# Designing an antibody Fv against sporulation protein YabP

The target is sporulation protein YabP from Eubacteriales.

Target sequence: MLQESSRPVTAHKLEMQNRNHVDLTGITEVVSFDNKEIELETIEGAVRFAGEDLHVKRLTLEKGEVELEGRICEIIYHESRKEKTAGGVLSRLFG

Starting Fv, numbered sequentially along each chain: VH: QITLKESGPTLVKPTQTLTLTCTVSGFSLTYYFVHWIRQPPGKALEWLGVIFLRGNTNYNAAFMSRLTITKDNSKNQVVLTMNNMDPVDTATYYCARTGDESLAFDYWGQGTLVTVSS VL: DIQMTQSPSSLSASVGDRVTITCKASQDISDDLAWYQQKPGKAPKLLIYDATSRETGVPDRFSGSGYGTDFTFTISSLQPEDIATYFCQQYYSSPFTFGQGTKLEIK

Every structure and every effect on binding described here is a computed prediction, not a measurement.

## The heavy-chain loops

Round 1. In your view, is the heavy-chain pair Y31F and L53G a gain or a loss for predicted binding?

Result: Seemingly a gain, and this design becomes the incumbent, the best so far. In CDR-H1, F31 keeps the tyrosine's contact with target E62 but trades target R7 for L61. In CDR-H2, G53 gives up the leucine's packing against L61 and its backbone hydrogen bond to target E29. The mutations arrive together, so neither can take the credit.

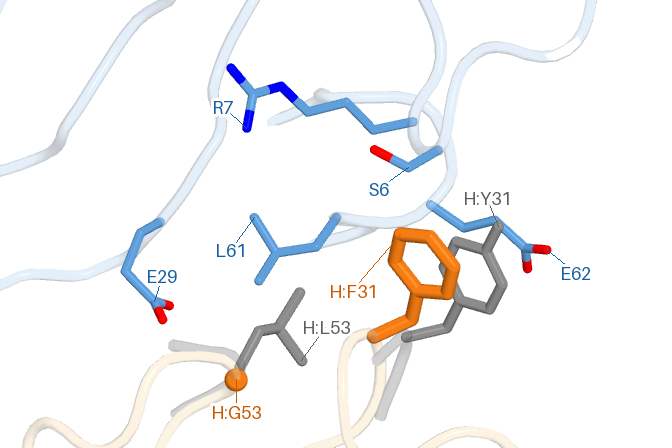
Heavy-chain Y31F and L53G, with old side chains gray, new ones orange, and target residues including R7, E29, L61 and E62 blue. In every panel, a dashed line is a polar contact in that particular model; the description keeps to bonds found in a majority of the models.

Round 2. How would you categorise heavy-chain E101P: predicted to enhance affinity, reduce it, or leave it alone?

Result: Affinity-enhancing in the model, and carried forward. The CDR-H3 glutamate only grazes target K57 and R58, whereas proline rests against R58 and forms a backbone-to-backbone hydrogen bond with target L59. Proline's rigidity may shape the loop to suit this strand. Heavy-chain N58 also gains a hydrogen bond to the backbone of target F33.

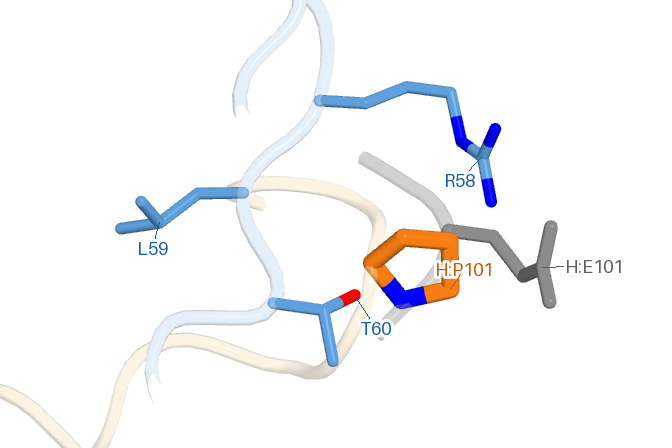
Heavy-chain E101P beside target R58, L59 and T60.

Round 3. Would ordering heavy-chain F31Y with G53L give you a better predicted binder than the incumbent?

Result: No, a worse one is predicted, so F31 and G53 stay. Contact with target L61 passes from heavy-chain position 31 back to the restored leucine. Both glycine and leucine make a backbone hydrogen bond to target E29 here, so that bond does not explain the difference.

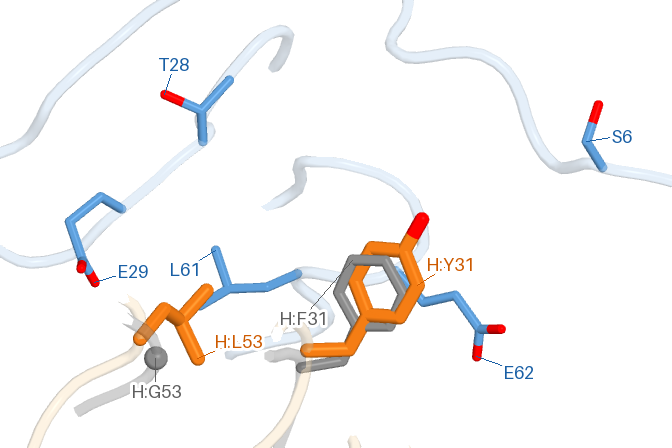
Heavy-chain F31Y and G53L near target E29, L61 and E62.

## Around the target's glutamates

Round 4. Would you classify heavy-chain R54V as enhancing, reducing or neutral for modelled affinity?

Result: Predicted to be neutral, and the incumbent stands. Valine loses the arginine's salt bridge to target E41 and backbone hydrogen bond to target E29, but lies against target E29 and V31. That packing, with a new hydrogen bond from heavy-chain Y32 to target E62, may compensate.

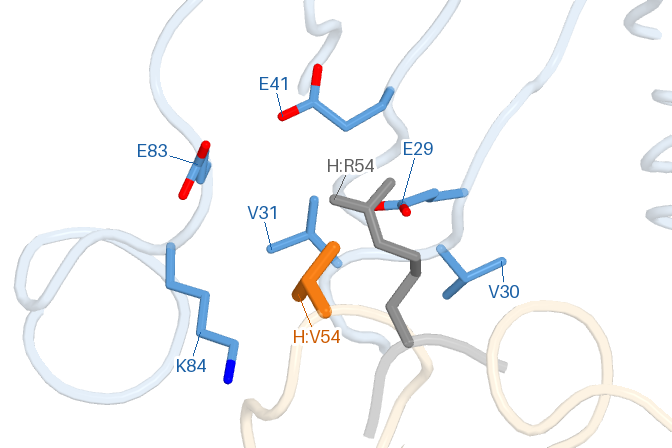
Heavy-chain R54V with target E29, V30, V31 and E41.

Round 5. If heavy-chain R54Q and L103V were the only differences from the incumbent, would predicted binding remain the same?

Result: No, it is expected to decrease, and both are dropped. Glutamine hydrogen-bonds to target E29 but forfeits the salt bridge to target E41. In CDR-H3, the shorter valine still meets target V56 but no longer reaches L59. Since round 4 tolerates losing that bridge, suspicion falls on L103V, though it is not isolated.

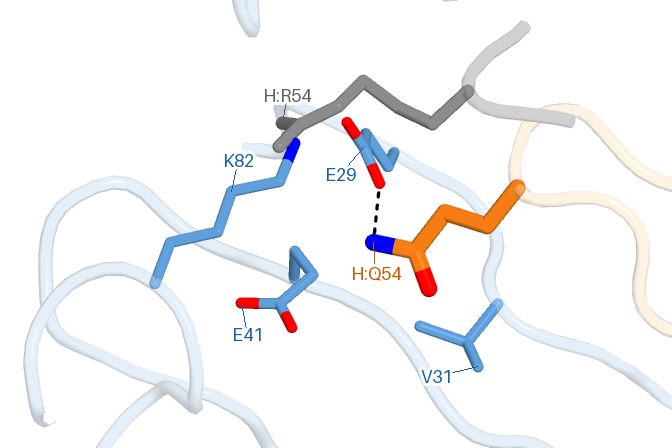
Heavy-chain R54Q near target E29, V31 and E41.

Round 6. Is heavy-chain F31Y with F52L a gain or a loss for computed binding?

Result: Seemingly neither; the prediction is a wash, and neither mutation is kept. Y31 sits against target L61 and E62, and L52 against target V30 and F33, just as the phenylalanines do. Preserved packing may explain the tie, although heavy-chain R54 loses its salt bridge to target E41.

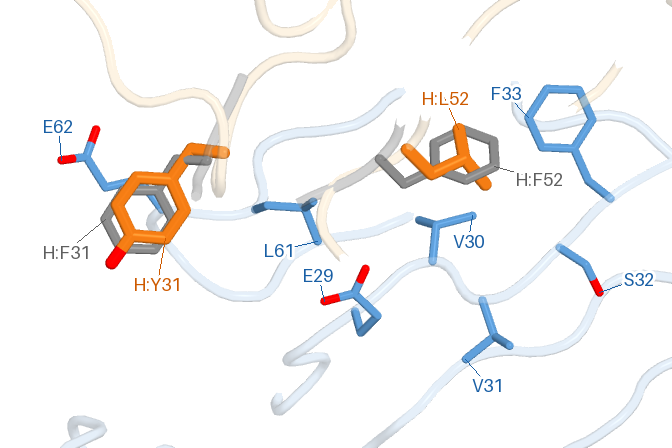
Heavy-chain F52L and F31Y with target V30, F33, L61 and E62.

Round 7. Would you expect a better binder from ordering heavy-chain Y32R with D100I?

Result: No, the prediction is a worse binder, and the incumbent holds. R32 turns a faint contact with target E62 into a salt bridge. I100, however, loses the aspartate's hydrogen bond and packing with target T60. Losing that polar fit plausibly costs more than the bridge returns, but the two effects are not separated.

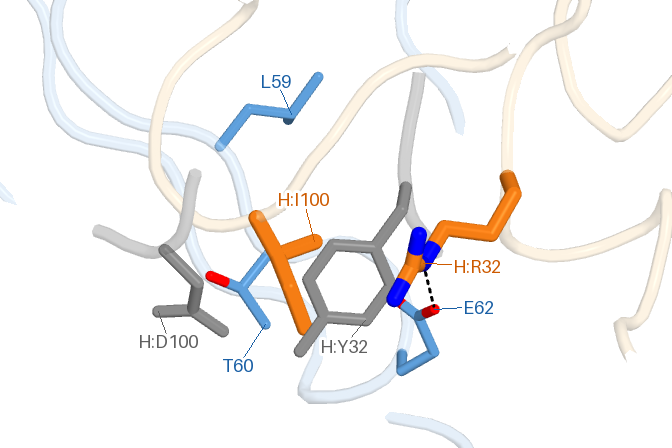
Heavy-chain D100I and Y32R beside target L59, T60 and E62.

## Around target F33, K57 and R58

Round 8. Which category fits heavy-chain F52L with light-chain P95S: predicted affinity up, down or unchanged?

Result: Predicted affinity goes up, and both join the incumbent. L52 keeps the contact with target F33 and shifts from target V30 to S32. Light-chain position 95 makes no lasting target contact before or after, but its neighbour S94 now meets target F33 and D34. Removing the proline may let CDR-L3 settle closer, though the gain belongs to the pair.

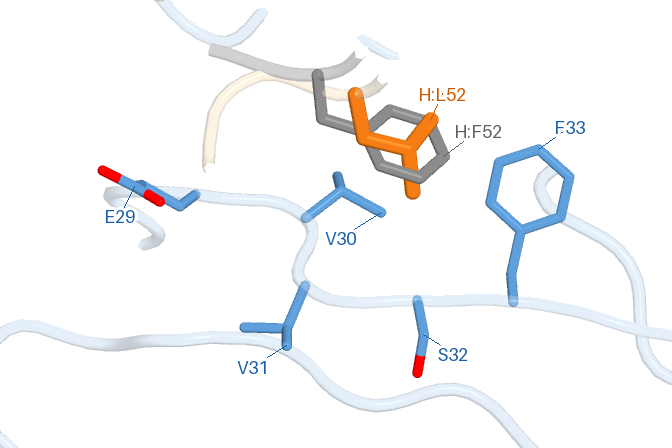
Heavy-chain F52L along target E29, V30, V31, S32 and F33.

Round 9. Does heavy-chain P101E class as affinity-enhancing, affinity-reducing or neutral in the model?

Result: Affinity-reducing, as modelled, so proline stays. Glutamate loses the packing against target R58 and the backbone pairing with target L59, and light-chain D50 loses its salt bridge to R58. This mirrors round 2 and suggests that loop shape matters more here than an acidic side chain near basic ones.

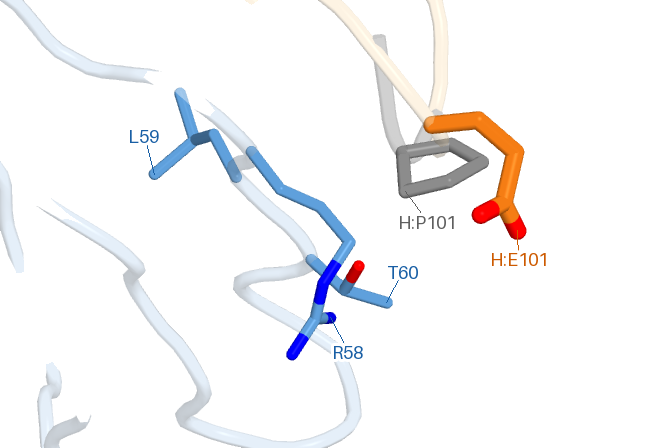
Heavy-chain P101E beside target R58, L59 and T60.

Round 10. With light-chain D31N as the only difference from the incumbent, would computed binding remain the same?

Result: Yes, it is predicted to stay about the same, and D31 is retained. A salt bridge to target K57 becomes a hydrogen bond. A neutral polar partner seems sufficient, perhaps because neighbouring light-chain D32 still supplies a negative charge.

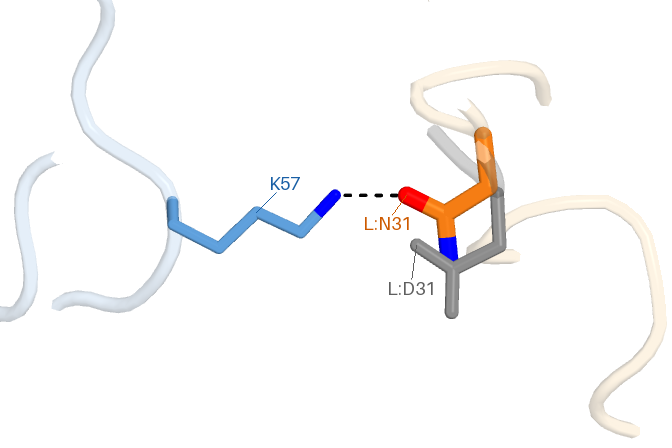
Light-chain D31N next to target K57.

## The heavy-chain face over target E29–F33 and V56–E62

Round 11. Would you call heavy-chain F31Y alone a gain or a loss for predicted binding?

Result: Seemingly neither, and F31 stays. Either ring lies against target L61 and E62, so the hydroxyl appears unimportant. This points to heavy-chain position 53 as the likelier cause in rounds 1 and 3, although the surrounding design now differs.

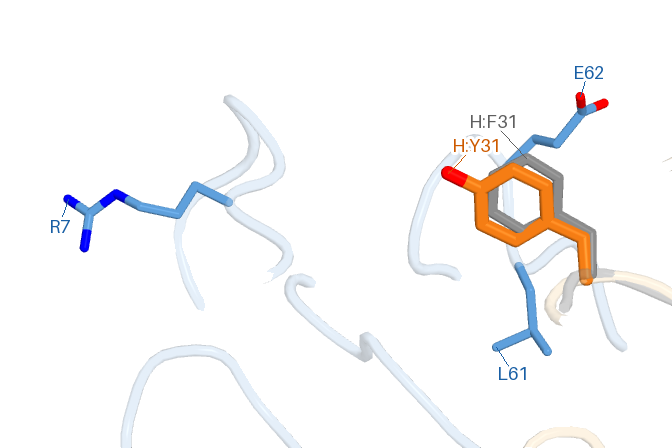
Heavy-chain F31Y near target R7, L61 and E62.

Round 12. Would ordering heavy-chain L52G give you a better predicted binder than you have now?

Result: No, a far worse one is predicted, and leucine stays. Glycine abandons the packing against target S32 and F33 and merely brushes target E29. The Fv shifts on the target, separating heavy-chain F31 from target L61 and breaking the salt bridge between light-chain D50 and target R58. Hydrophobic bulk at heavy-chain position 52, whether leucine or phenylalanine, appears to anchor the whole arrangement.

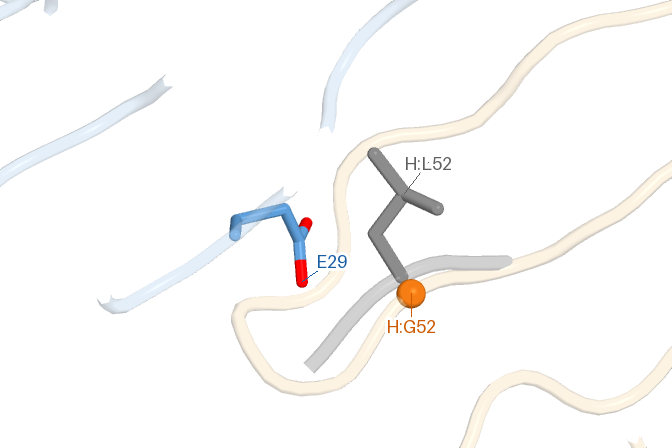
Heavy-chain L52G near target E29, with the old binder overlaid on the new pose.

Round 13. How would you categorise heavy-chain F31W with L103V: enhancing, reducing or neutral for predicted affinity?

Result: Predicted to reduce affinity, so neither is adopted. Tryptophan keeps the contacts with target L61 and E62, while valine again holds target V56 and misses L59. Both designs containing L103V fare worse, which casts doubt on valine, but a cost from the larger ring cannot be excluded.

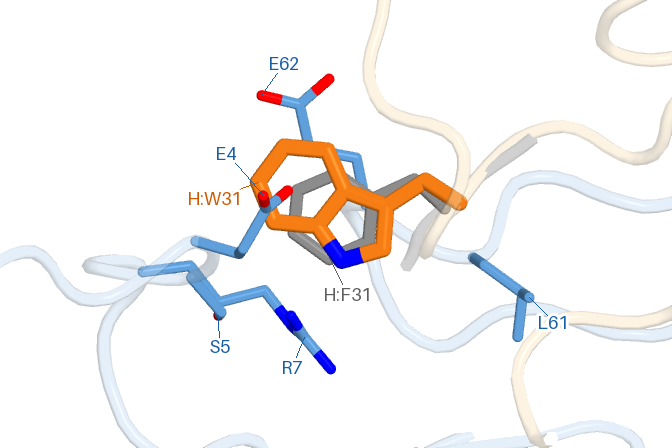
Heavy-chain F31W with target R7, L61 and E62.

Round 14. Would you classify heavy-chain T98Q as raising, lowering or preserving modelled affinity?

Result: It raises modelled affinity, giving a new incumbent. Threonine has no stable target contact, and glutamine only skims target L59, so direct contact explains little. Elsewhere, heavy-chain G53 gains a backbone-to-backbone hydrogen bond with target V30, suggesting an indirect adjustment. Heavy-chain L103 also loses target L59, so that lost contact alone is an incomplete explanation for rounds 5 and 13.

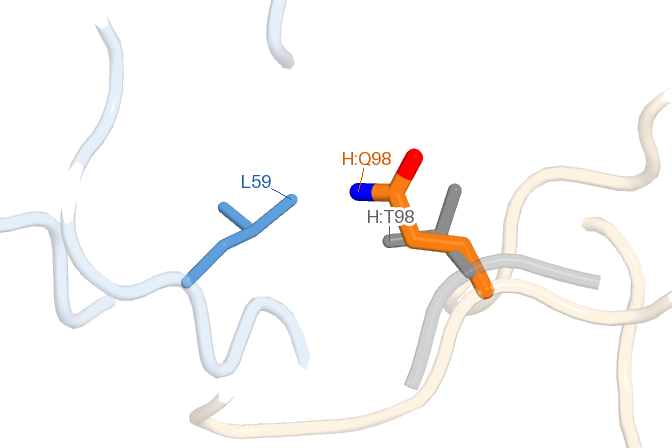
Heavy-chain T98Q beside target L59.

Round 15. If heavy-chain R54K and D100T were the only differences from the incumbent, would predicted binding remain the same?

Result: Yes, about the same is expected, and the incumbent remains. Lysine keeps the packing against target V31 and E41 without the salt bridge. Threonine replaces the aspartate's packing against target T60 with hydrogen bonds to T60 and the backbone of target L59. The mutations may each be harmless or may offset one another.

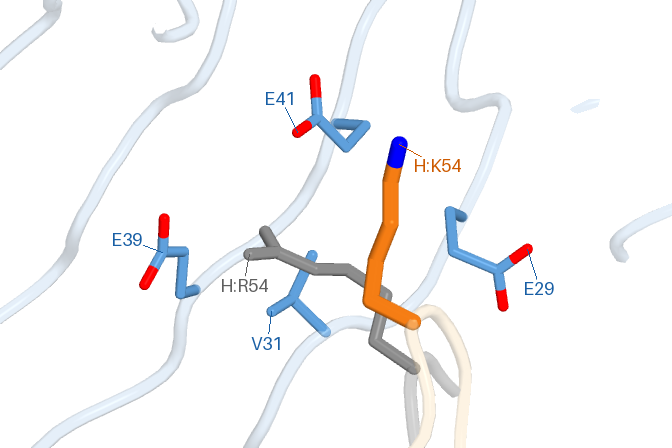
Heavy-chain R54K near target E29, V31, E39 and E41.

## The whole interface

The best design is the incumbent from round 14, carrying heavy-chain Y31F, F52L, L53G, T98Q and E101P with light-chain P95S. Its predicted binding is far better than the starting design's, and its interface is modelled with confidence.

Final Fv: VH: QITLKESGPTLVKPTQTLTLTCTVSGFSLTFYFVHWIRQPPGKALEWLGVILGRGNTNYNAAFMSRLTITKDNSKNQVVLTMNNMDPVDTATYYCARQGDPSLAFDYWGQGTLVTVSS VL: DIQMTQSPSSLSASVGDRVTITCKASQDISDDLAWYQQKPGKAPKLLIYDATSRETGVPDRFSGSGYGTDFTFTISSLQPEDIATYFCQQYYSSSFTFGQGTKLEIK

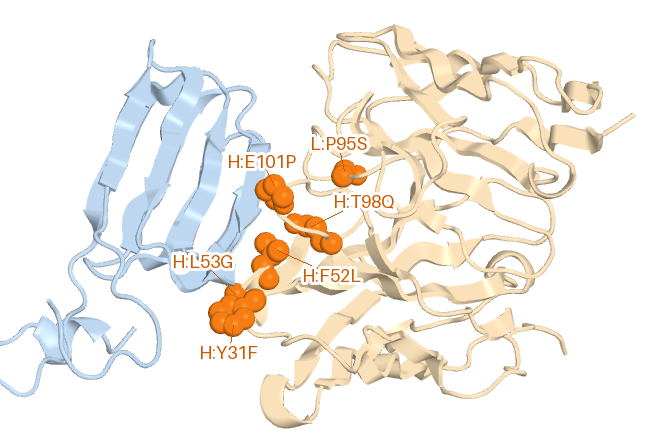
The final complex, with the target pale blue, the binder pale orange, and side chains that differ from the start as orange spheres.

The predictions favor a binder that combines hydrophobic packing with backbone hydrogen bonds to two target strands. Along target V30–F33, they favor a bulky hydrophobic residue at heavy-chain 52 and probably glycine at 53, with heavy-chain N56 and N58 bonding to the target backbone. Along target V56–T60, they favor proline at heavy-chain 101 and glutamine at 98. On evidence from paired mutations only, they also lean toward leucine at heavy-chain 103, a small polar residue at heavy-chain 100 and serine at light-chain 95.

Target L61 is met by aromatic rings: heavy-chain F33 and either phenylalanine or tyrosine at heavy-chain 31. Light-chain D31, D32 and D50 complement target K57 and R58, although individual salt bridges, such as those from light-chain D31 and heavy-chain R54, appear replaceable.

The predictions argue most strongly against glycine at heavy-chain 52, and clearly against glutamate at heavy-chain 101. They also disfavor the tested combinations containing heavy-chain G53L, D100I or L103V.